# Mutating a minibinder against an RNA nucleotidyltransferase

The target is an RNA nucleotidyltransferase from Dialister micraerophilus.

Target sequence: MPGIRAVDGNKITDYNHDVKGSEMVEALFTRWKMADFSIKRISWLVRNHMKFHFFANNSNANRIRWVRRLAKSGQFENQKDLNEAFLQLLDVCKADIIGCGKDIKNTEGHVLFYNEIKNIIFKIPVSKKELKINKDIIKALEPFVGEGIKNLFERVQNGTLNNSNLALYKAALRYRRRQRNENT

Starting binder sequence: MPVDEKSPEYRKILREFVKELRELKEKGKLTEEELDKVLAKYEDKISNNYALMAAIILIRIPGGVSEEGVDRLVDYLLDNREKIKSIFKPPAKQ

Predicted structure:
Amino acid sequence: MPGIRAVDGNKITDYNHDVKGSEMVEALFTRWKMADFSIKRISWLVRNHMKFHFFANNSNANRIRWVRRLAKSGQFENQKDLNEAFLQLLDVCKADIIGCGKDIKNTEGHVLFYNEIKNIIFKIPVSKKELKINKDIIKALEPFVGEGIKNLFERVQNGTLNNSNLALYKAALRYRRRQRNENT
Amino acid sequence: MPVDEKSPEYRKILREFVKELRELKEKGKLTEEELDKVLAKYEDKISNNYALMAAIILIRIPGGVSEEGVDRLVDYLLDNREKIKSIFKPPAKQ
Repeated sequence: MPGIRAVDGNKITDYNHDVKGSEMVEALFTRWKMADFSIKRISWLVRNHMKFHFFANNSNANRIRWVRRLAKSGQFENQKDLNEAFLQLLDVCKADIIGCGKDIKNTEGHVLFYNEIKNIIFKIPVSKKELKINKDIIKALEPFVGEGIKNLFERVQNGTLNNSNLALYKAALRYRRRQRNENT
Repeated sequence: MPVDEKSPEYRKILREFVKELRELKEKGKLTEEELDKVLAKYEDKISNNYALMAAIILIRIPGGVSEEGVDRLVDYLLDNREKIKSIFKPPAKQ
């Protein structure tokens, strides 16, 4: 399996192949005048396909940490976009397995892994619009709404605050109280 | 007029393209320059989406690709036309 060596074996050598492959793809797509978005997405797919193989074959790897890092990276617009990127990554990895002459049945572990990733993706907001904010939470943050929402968003992304109306409301009240005390 | 993507003739051409890249890789000659030459050769014969996806996969496989692997890769690309095309589109806005 091509993905195994990127992490388990001589990982510096195998990782450098992924990086060089990504650079070659970027140069190729630039010469062929692909849209900038397509170039960035395809480069991301090349850089991450070995990592996808590793996680698909290794249940002990920290899947939540990987998704959280991606959600915070600024590379994706929202949860739907990140999910689409992972679906594309699954397709690249399936094609990779098939290209090695293996039967499509050898991709079953990758499909199961994607289903786990999908569940994690939709628990971690990528965009502030994915916070479960309601009018009461906005009111609880006044007059510090902008900074308050940013604070709540970062805490939810980091896993230290639940994305629920109740948890966000309580956190909003504590944030406002703290800001008022600091301004006195 | 381009060959119909659903025709056996298109599959044969795509297969020839994938085999050509495979042979360069096996010889250790799959460089940017040689890849560009093969892509140019097939530019008017196969969709750039399939050509670039096949190139990406063949660049990244650390070993060789078997002859059975060539056929399975070609079939996979053609069986997943919409998914392959979606990779080259920007995401839809919410």

The structures and all effects on binding described here come from computation, not experiment.

## 1. I to H at position 57

The first step changes I to H at position 57, in the binder's third helix, and is predicted to be deleterious. I57 rests against target A95, whereas the variant cannot be placed reliably on the target. A polar ring may be a poor substitute in this nonpolar contact. The starting design remains the current lead.

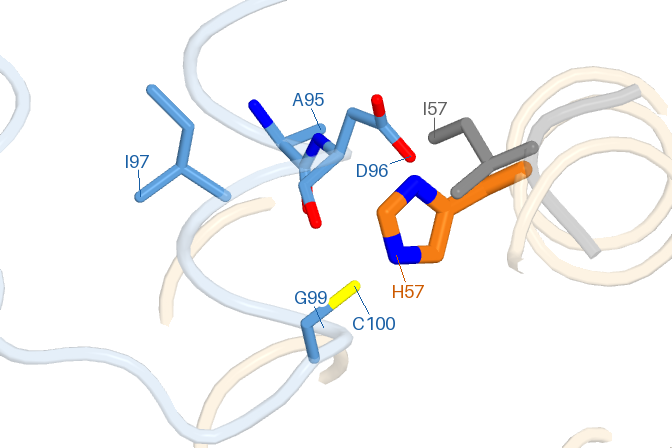
I to H at position 57, with the old side chain in gray, the new one in orange, and target residues including A95 and D96 in blue. The close-ups each come from a single predicted structure, whose polar contacts are dashed; the text counts only contacts that most of the models share.

## 2. Y to I at position 76

With Y to I at position 76, in the fourth helix, the binder ranks worse. Y76 lies against target K94, A95 and I98 and hydrogen-bonds to the side chain and backbone of target D91. The variant has no dependable pose to inspect, but isoleucine lacks both the reach and the hydroxyl of tyrosine, which may explain the loss. Y76 stays.

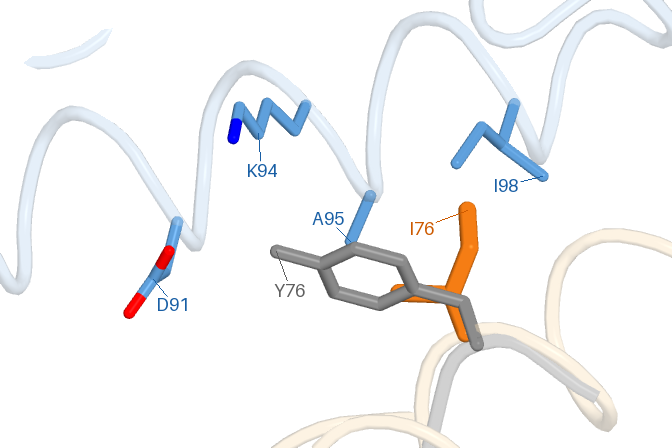
Y to I at position 76, laid onto the current lead's pose beside target D91, K94, A95 and I98.

## 3. G to V at position 69

G to V at position 69, also in the fourth helix, comes out behind in the prediction. G69 only grazes target I98, G99 and G101, and with valine the binder's placement becomes uncertain. Glycine probably allows a close approach that a branched side chain obstructs. The mutation is dropped.

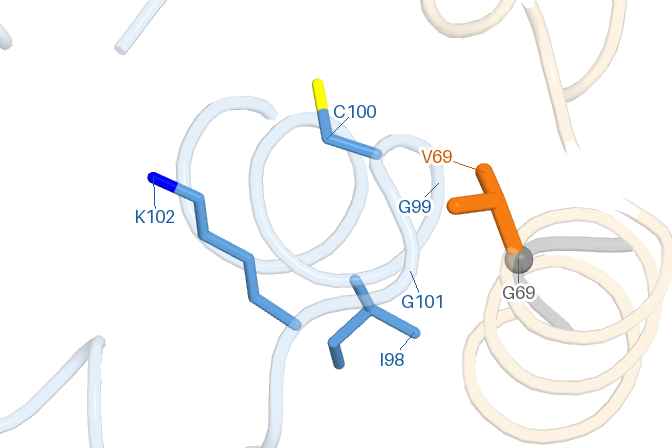
G to V at position 69, laid onto the current lead's pose near target I98, G99 and G101.

## 4. A to Y at position 40 and E to I at position 43

This step pairs A to Y at position 40 with E to I at position 43, and predicted binding is stronger. Both sit in the second helix, where the original residues touch target W32. I43 keeps that contact, while Y40 only brushes the ring. Elsewhere, binder I56 loses target V25 and binder I61 loses target G99.

A nonpolar isoleucine may suit tryptophan better than a charged glutamate does, but neither mutation is tested alone. Both are carried forward.

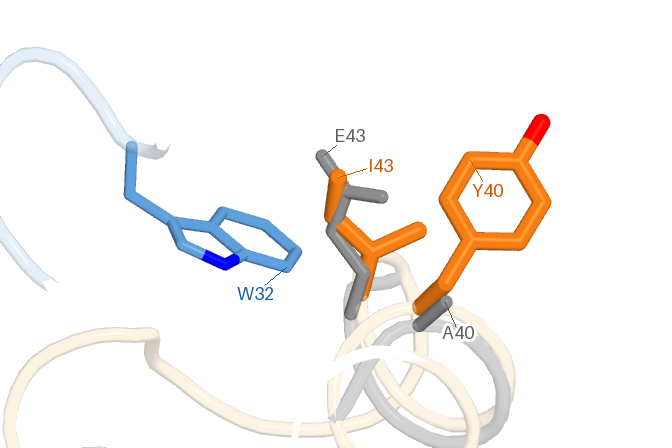
A to Y at position 40 and E to I at position 43, beside target W32.

## 5. V to T at position 65 and G to Y at position 69

Combining V to T at position 65 with G to Y at position 69 is predicted to be deleterious. V65, in the loop before the fourth helix, contacts target G99, and G69 lies close to the same stretch. No reliable pose emerges for the variant. Crowding at position 69 would agree with step 3, although the more polar threonine could also contribute. Neither is kept.

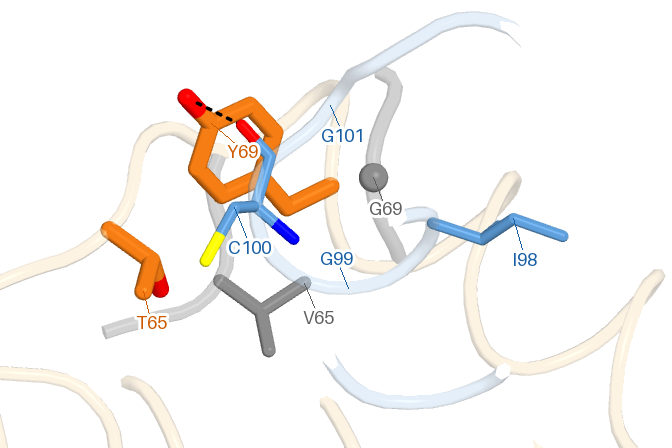
V to T at position 65 and G to Y at position 69, with target I98, G99, C100 and G101.

## 6. P to F at position 62

P to F at position 62, in the loop after the third helix, ranks better. Proline makes no lasting contact with the target, while phenylalanine reaches target H49, V92 and D96. The binder shifts as well: its S66 gains target C100, while its L52, I56 and I57 lose target F29, I42 and A95, respectively.

The ring appears to cover enough previously unused surface to outweigh those losses, and removing proline may also free the loop to adjust. This variant becomes the current lead.

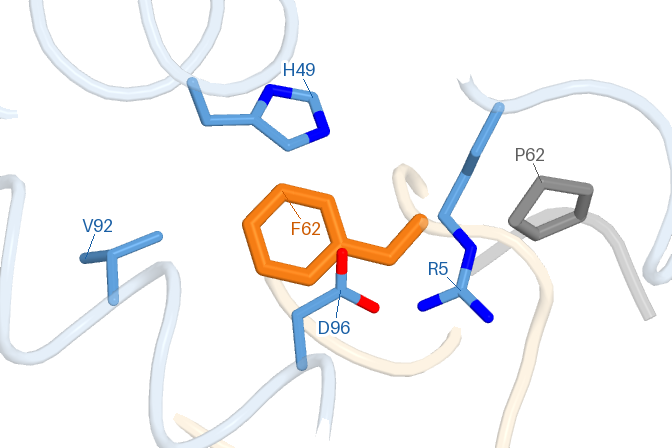
P to F at position 62, with the old binder laid onto the new pose near target H49, V92 and D96.

## 7. L to H at position 39

Predicted binding is much stronger after L to H at position 39, in the second helix. Both residues lie against target W32, but their surroundings differ. Binder Y40 and I43 no longer pack against that tryptophan, and binder I56 now does. Binder M53 also gains target M34, and binder L58 gains target D96.

Histidine's flat ring may fit the tryptophan in a way that lets the third helix settle better, so the benefit could extend well beyond the mutated site. H39 joins the current lead.

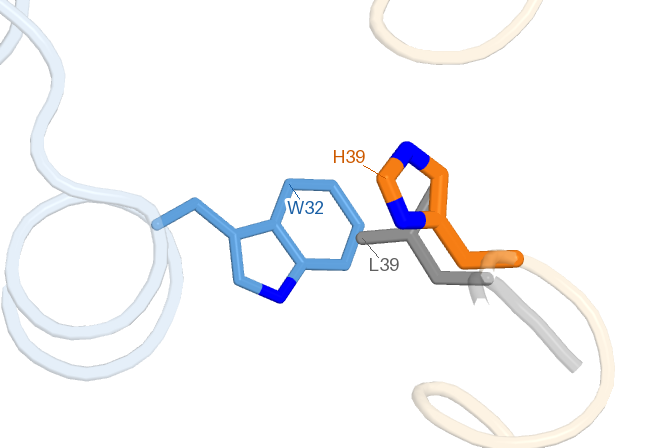
L to H at position 39, next to target W32.

## 8. I to V at position 57

I to V at position 57 comes out far behind in the prediction. In the current lead, I57 now sits against target F29 and I42. Valine, one carbon smaller, holds no consistent contact. The pose moves, separating binder M53 from target F29 and M34, and binder I56 from target W32.

New interactions, including a salt bridge from binder R60 to target D96, do not compensate. Isoleucine's reach seems to be needed to seat this helix, and I57 is retained.

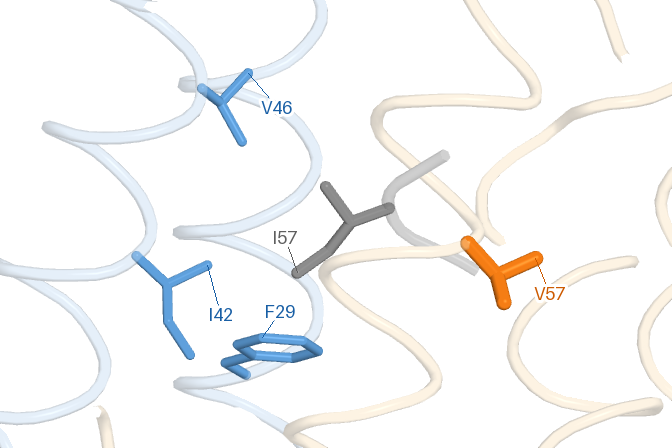
I to V at position 57, with target F29, I42 and V46.

## 9. L to R at position 58

Changing L to R at position 58, in the third helix, is predicted to be strongly deleterious. L58 touches target A95 and D96. Arginine forms a salt bridge with that aspartate but gives up the alanine. Binder F62, S66 and L73 also lose their contacts with target D96, C100 and A95, respectively.

Although binder Y76 and K83 gain polar bonds to target D91, the long, charged side chain apparently costs more in packing than these bonds return. L58 stays.

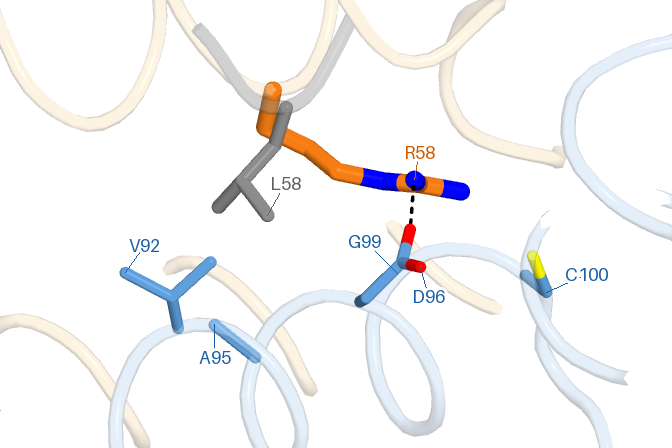
L to R at position 58, near target A95, D96 and C100.

## 10. F to Y at position 62

The variant with F to Y at position 62 ranks far worse. F62 nestles among target V46, H49, V92 and D96, whereas tyrosine keeps none of these contacts steadily. Binder M53, L58 and I61 lose contacts too. The added hydroxyl probably finds too little room, or no suitable hydrogen-bond partner, in this site. The current lead keeps F62.

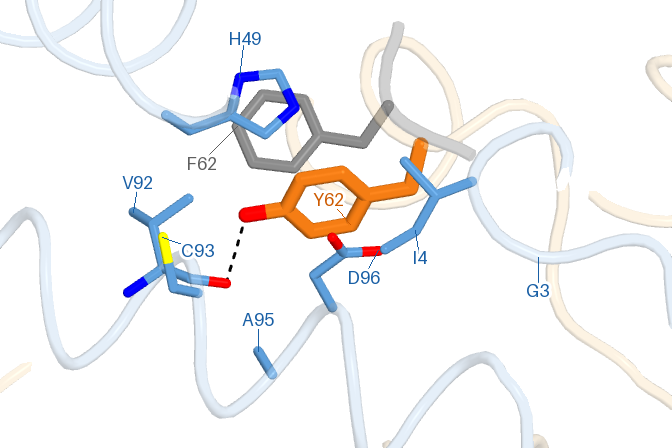
F to Y at position 62, with target residues including H49, V92 and D96.

## 11. E to R at position 68 and S to D at position 86

Two fourth-helix mutations, E to R at position 68 and S to D at position 86, make predicted binding much weaker. Position 68 merely skims target G101 with either residue. S86 hydrogen-bonds to target Q88 through both backbone and side chain, while aspartate hardly meets it. Binder S66 also loses a hydrogen bond to the backbone of target G99.

Losing the bonds to target Q88 is a plausible cause, but the two mutations cannot be judged separately. Both are discarded.

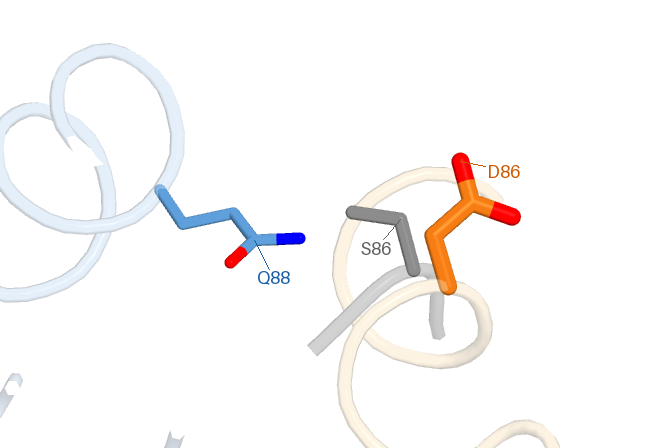
S to D at position 86, beside target Q88.

## 12. S to I at position 66 and I to V at position 87

S to I at position 66, together with I to V at position 87, comes out behind in the prediction. In the binder's loop, the S66 hydroxyl bonds to the backbone of target G99 and C100. Isoleucine keeps the separate backbone-to-backbone bond and touches target C100 and G101, but cannot replace the hydroxyl.

In the fourth helix, V87 meets target I42, L45 and Q88, as I87 does. Binder R72 and Y76 lose some packing. The missing hydroxyl may matter, though the smaller valine could too. The current lead is unchanged.

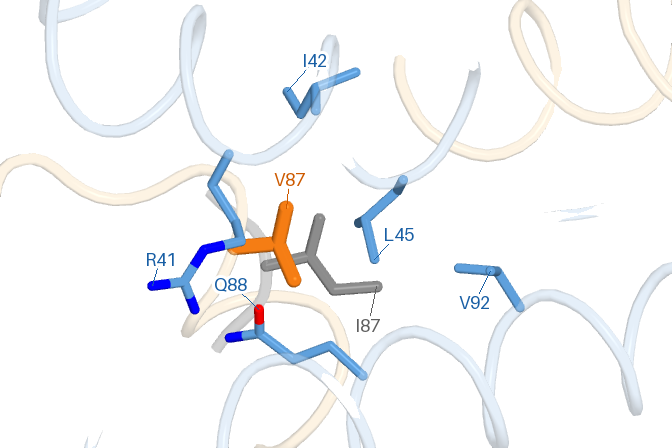
I to V at position 87, near target I42, L45 and Q88.

## 13. R to M at position 60

R to M at position 60, in the third helix, is predicted to be neutral. R60 has several partners in the starting design, including a salt bridge to target D18, but in the current lead it only brushes target M24. Methionine finds no stable partner, and nearby contacts are both gained and lost. There seems to be little left to lose at this position in the present pose. The mutation is not adopted.

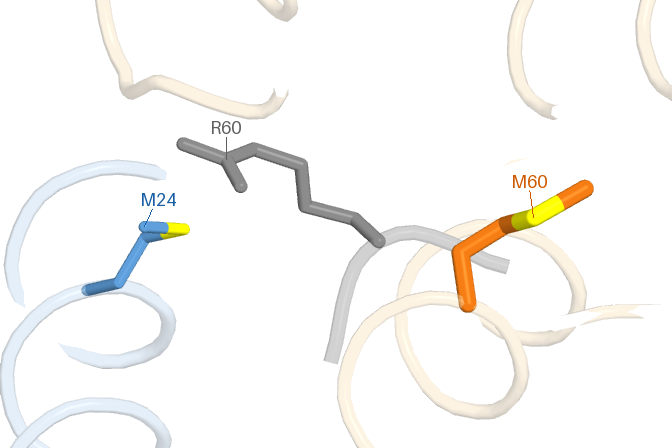
R to M at position 60, with target M24.

## 14. V to L at position 65 and K to R at position 89

With two loop mutations, V to L at position 65 and K to R at position 89, the binder ranks far worse. Position 65 contacts target G99 either way, and position 89 remains at the fringe near target S38. These local contacts do not explain the drop.

The effect may be indirect, since binder L58, I61 and F62 lose target D96, G21 and V46, respectively. Neither mutation is carried forward.

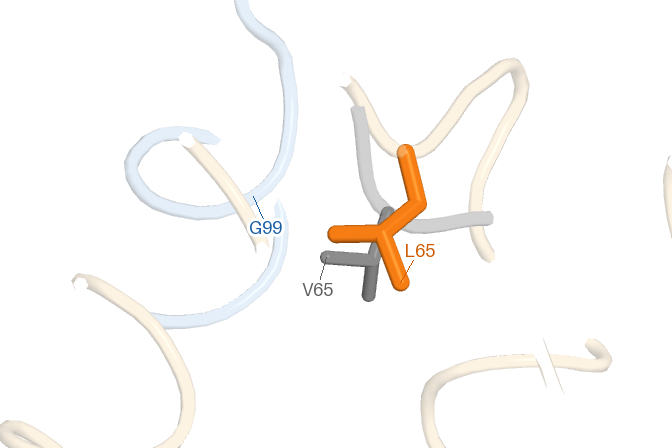
V to L at position 65, next to target G99.

## 15. Y to E at position 76 and F to H at position 88

Y to E at position 76 and F to H at position 88, both in the fourth helix, are together predicted to be strongly deleterious. Y76 covers target K94, A95, I98 and I104. F88 presses against target M34 and I42, and its backbone bonds to target S38.

The variant has no trustworthy pose. Making both side chains more polar probably undermines their hydrophobic packing, though each one's share is unknown. Both original residues stay.

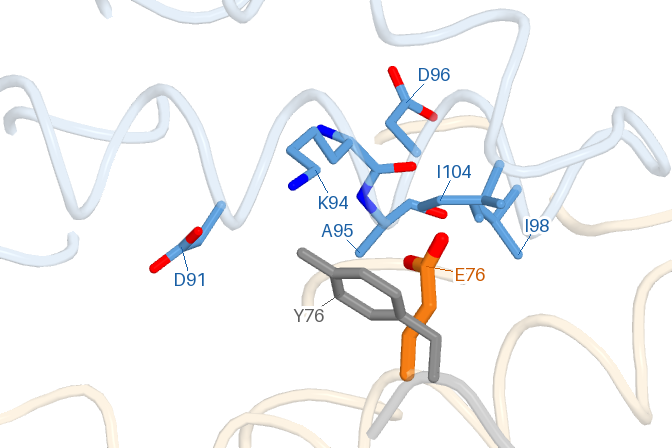
Y to E at position 76, laid onto the current lead's pose near target K94, A95, I98 and I104.

## 16. P to H at position 90

Predicted binding is about the same with P to H at position 90, in the binder's tail. Proline lightly touches target F37 and S38, and histidine is similarly marginal beside target A35 and S38. Neither appears to contribute much, and P90 is kept.

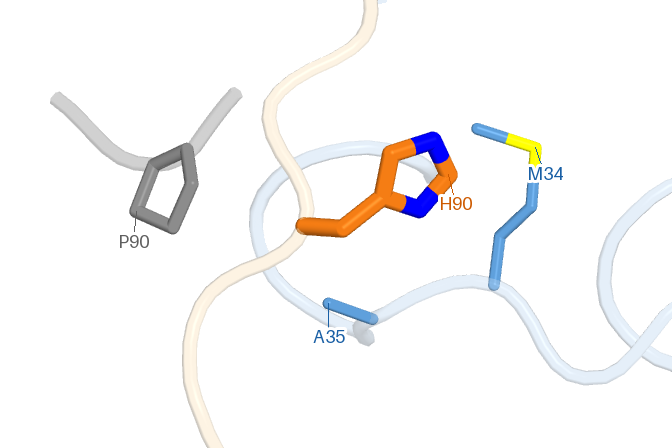
P to H at position 90, with the old binder laid onto the new pose near target M34 and A35.

## The final design and what the target favors

The best design overall is the variant from step 7, which ranks far better than the start and has a confidently predicted interface. It carries L to H at position 39, A to Y at position 40, E to I at position 43 and P to F at position 62.

Final binder sequence: MPVDEKSPEYRKILREFVKELRELKEKGKLTEEELDKVHYKYIDKISNNYALMAAIILIRIFGGVSEEGVDRLVDYLLDNREKIKSIFKPPAKQ

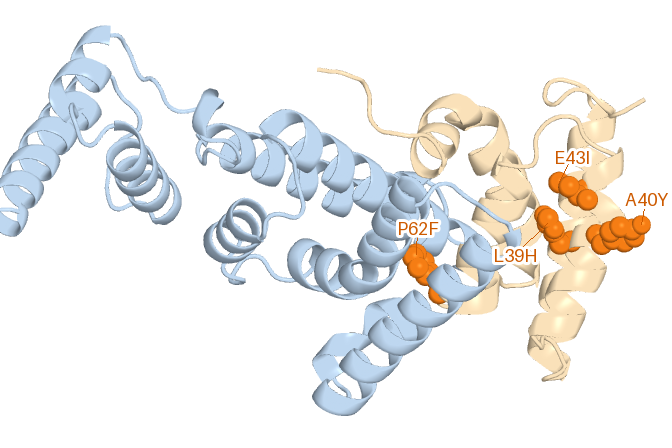
The whole final complex, with the target in pale blue, the binder in pale orange and the side chains that differ from the start as orange spheres.

The predictions favor closely fitted side chains at the center of the interface. Single mutations support histidine at binder position 39 against target W32, isoleucine at 57 against target F29 and I42, leucine at 58 against target A95 and D96, and phenylalanine at 62 among target V46, H49, V92 and D96. They also support tyrosine at 76, over target K94, A95 and I98, and glycine at 69, where the chains pass close together.

Paired mutations suggest, less certainly, keeping the binder's hydrogen-bonding S66 and S86 and its nonpolar V65, I87 and F88. Binder E32 and D36 form salt bridges with target R31, but their importance is untested. Positions 60 and 90 tolerate the substitutions tried.

The predictions disfavor a shorter or polar residue at binder position 57, arginine at 58, an added hydroxyl at 62, bulk at 69 and loss of the ring at 76. Several poorly ranked variants gain salt bridges or hydrogen bonds to target D91 or D96, so the predictions favor preserving the central packing over adding polar bonds at its expense.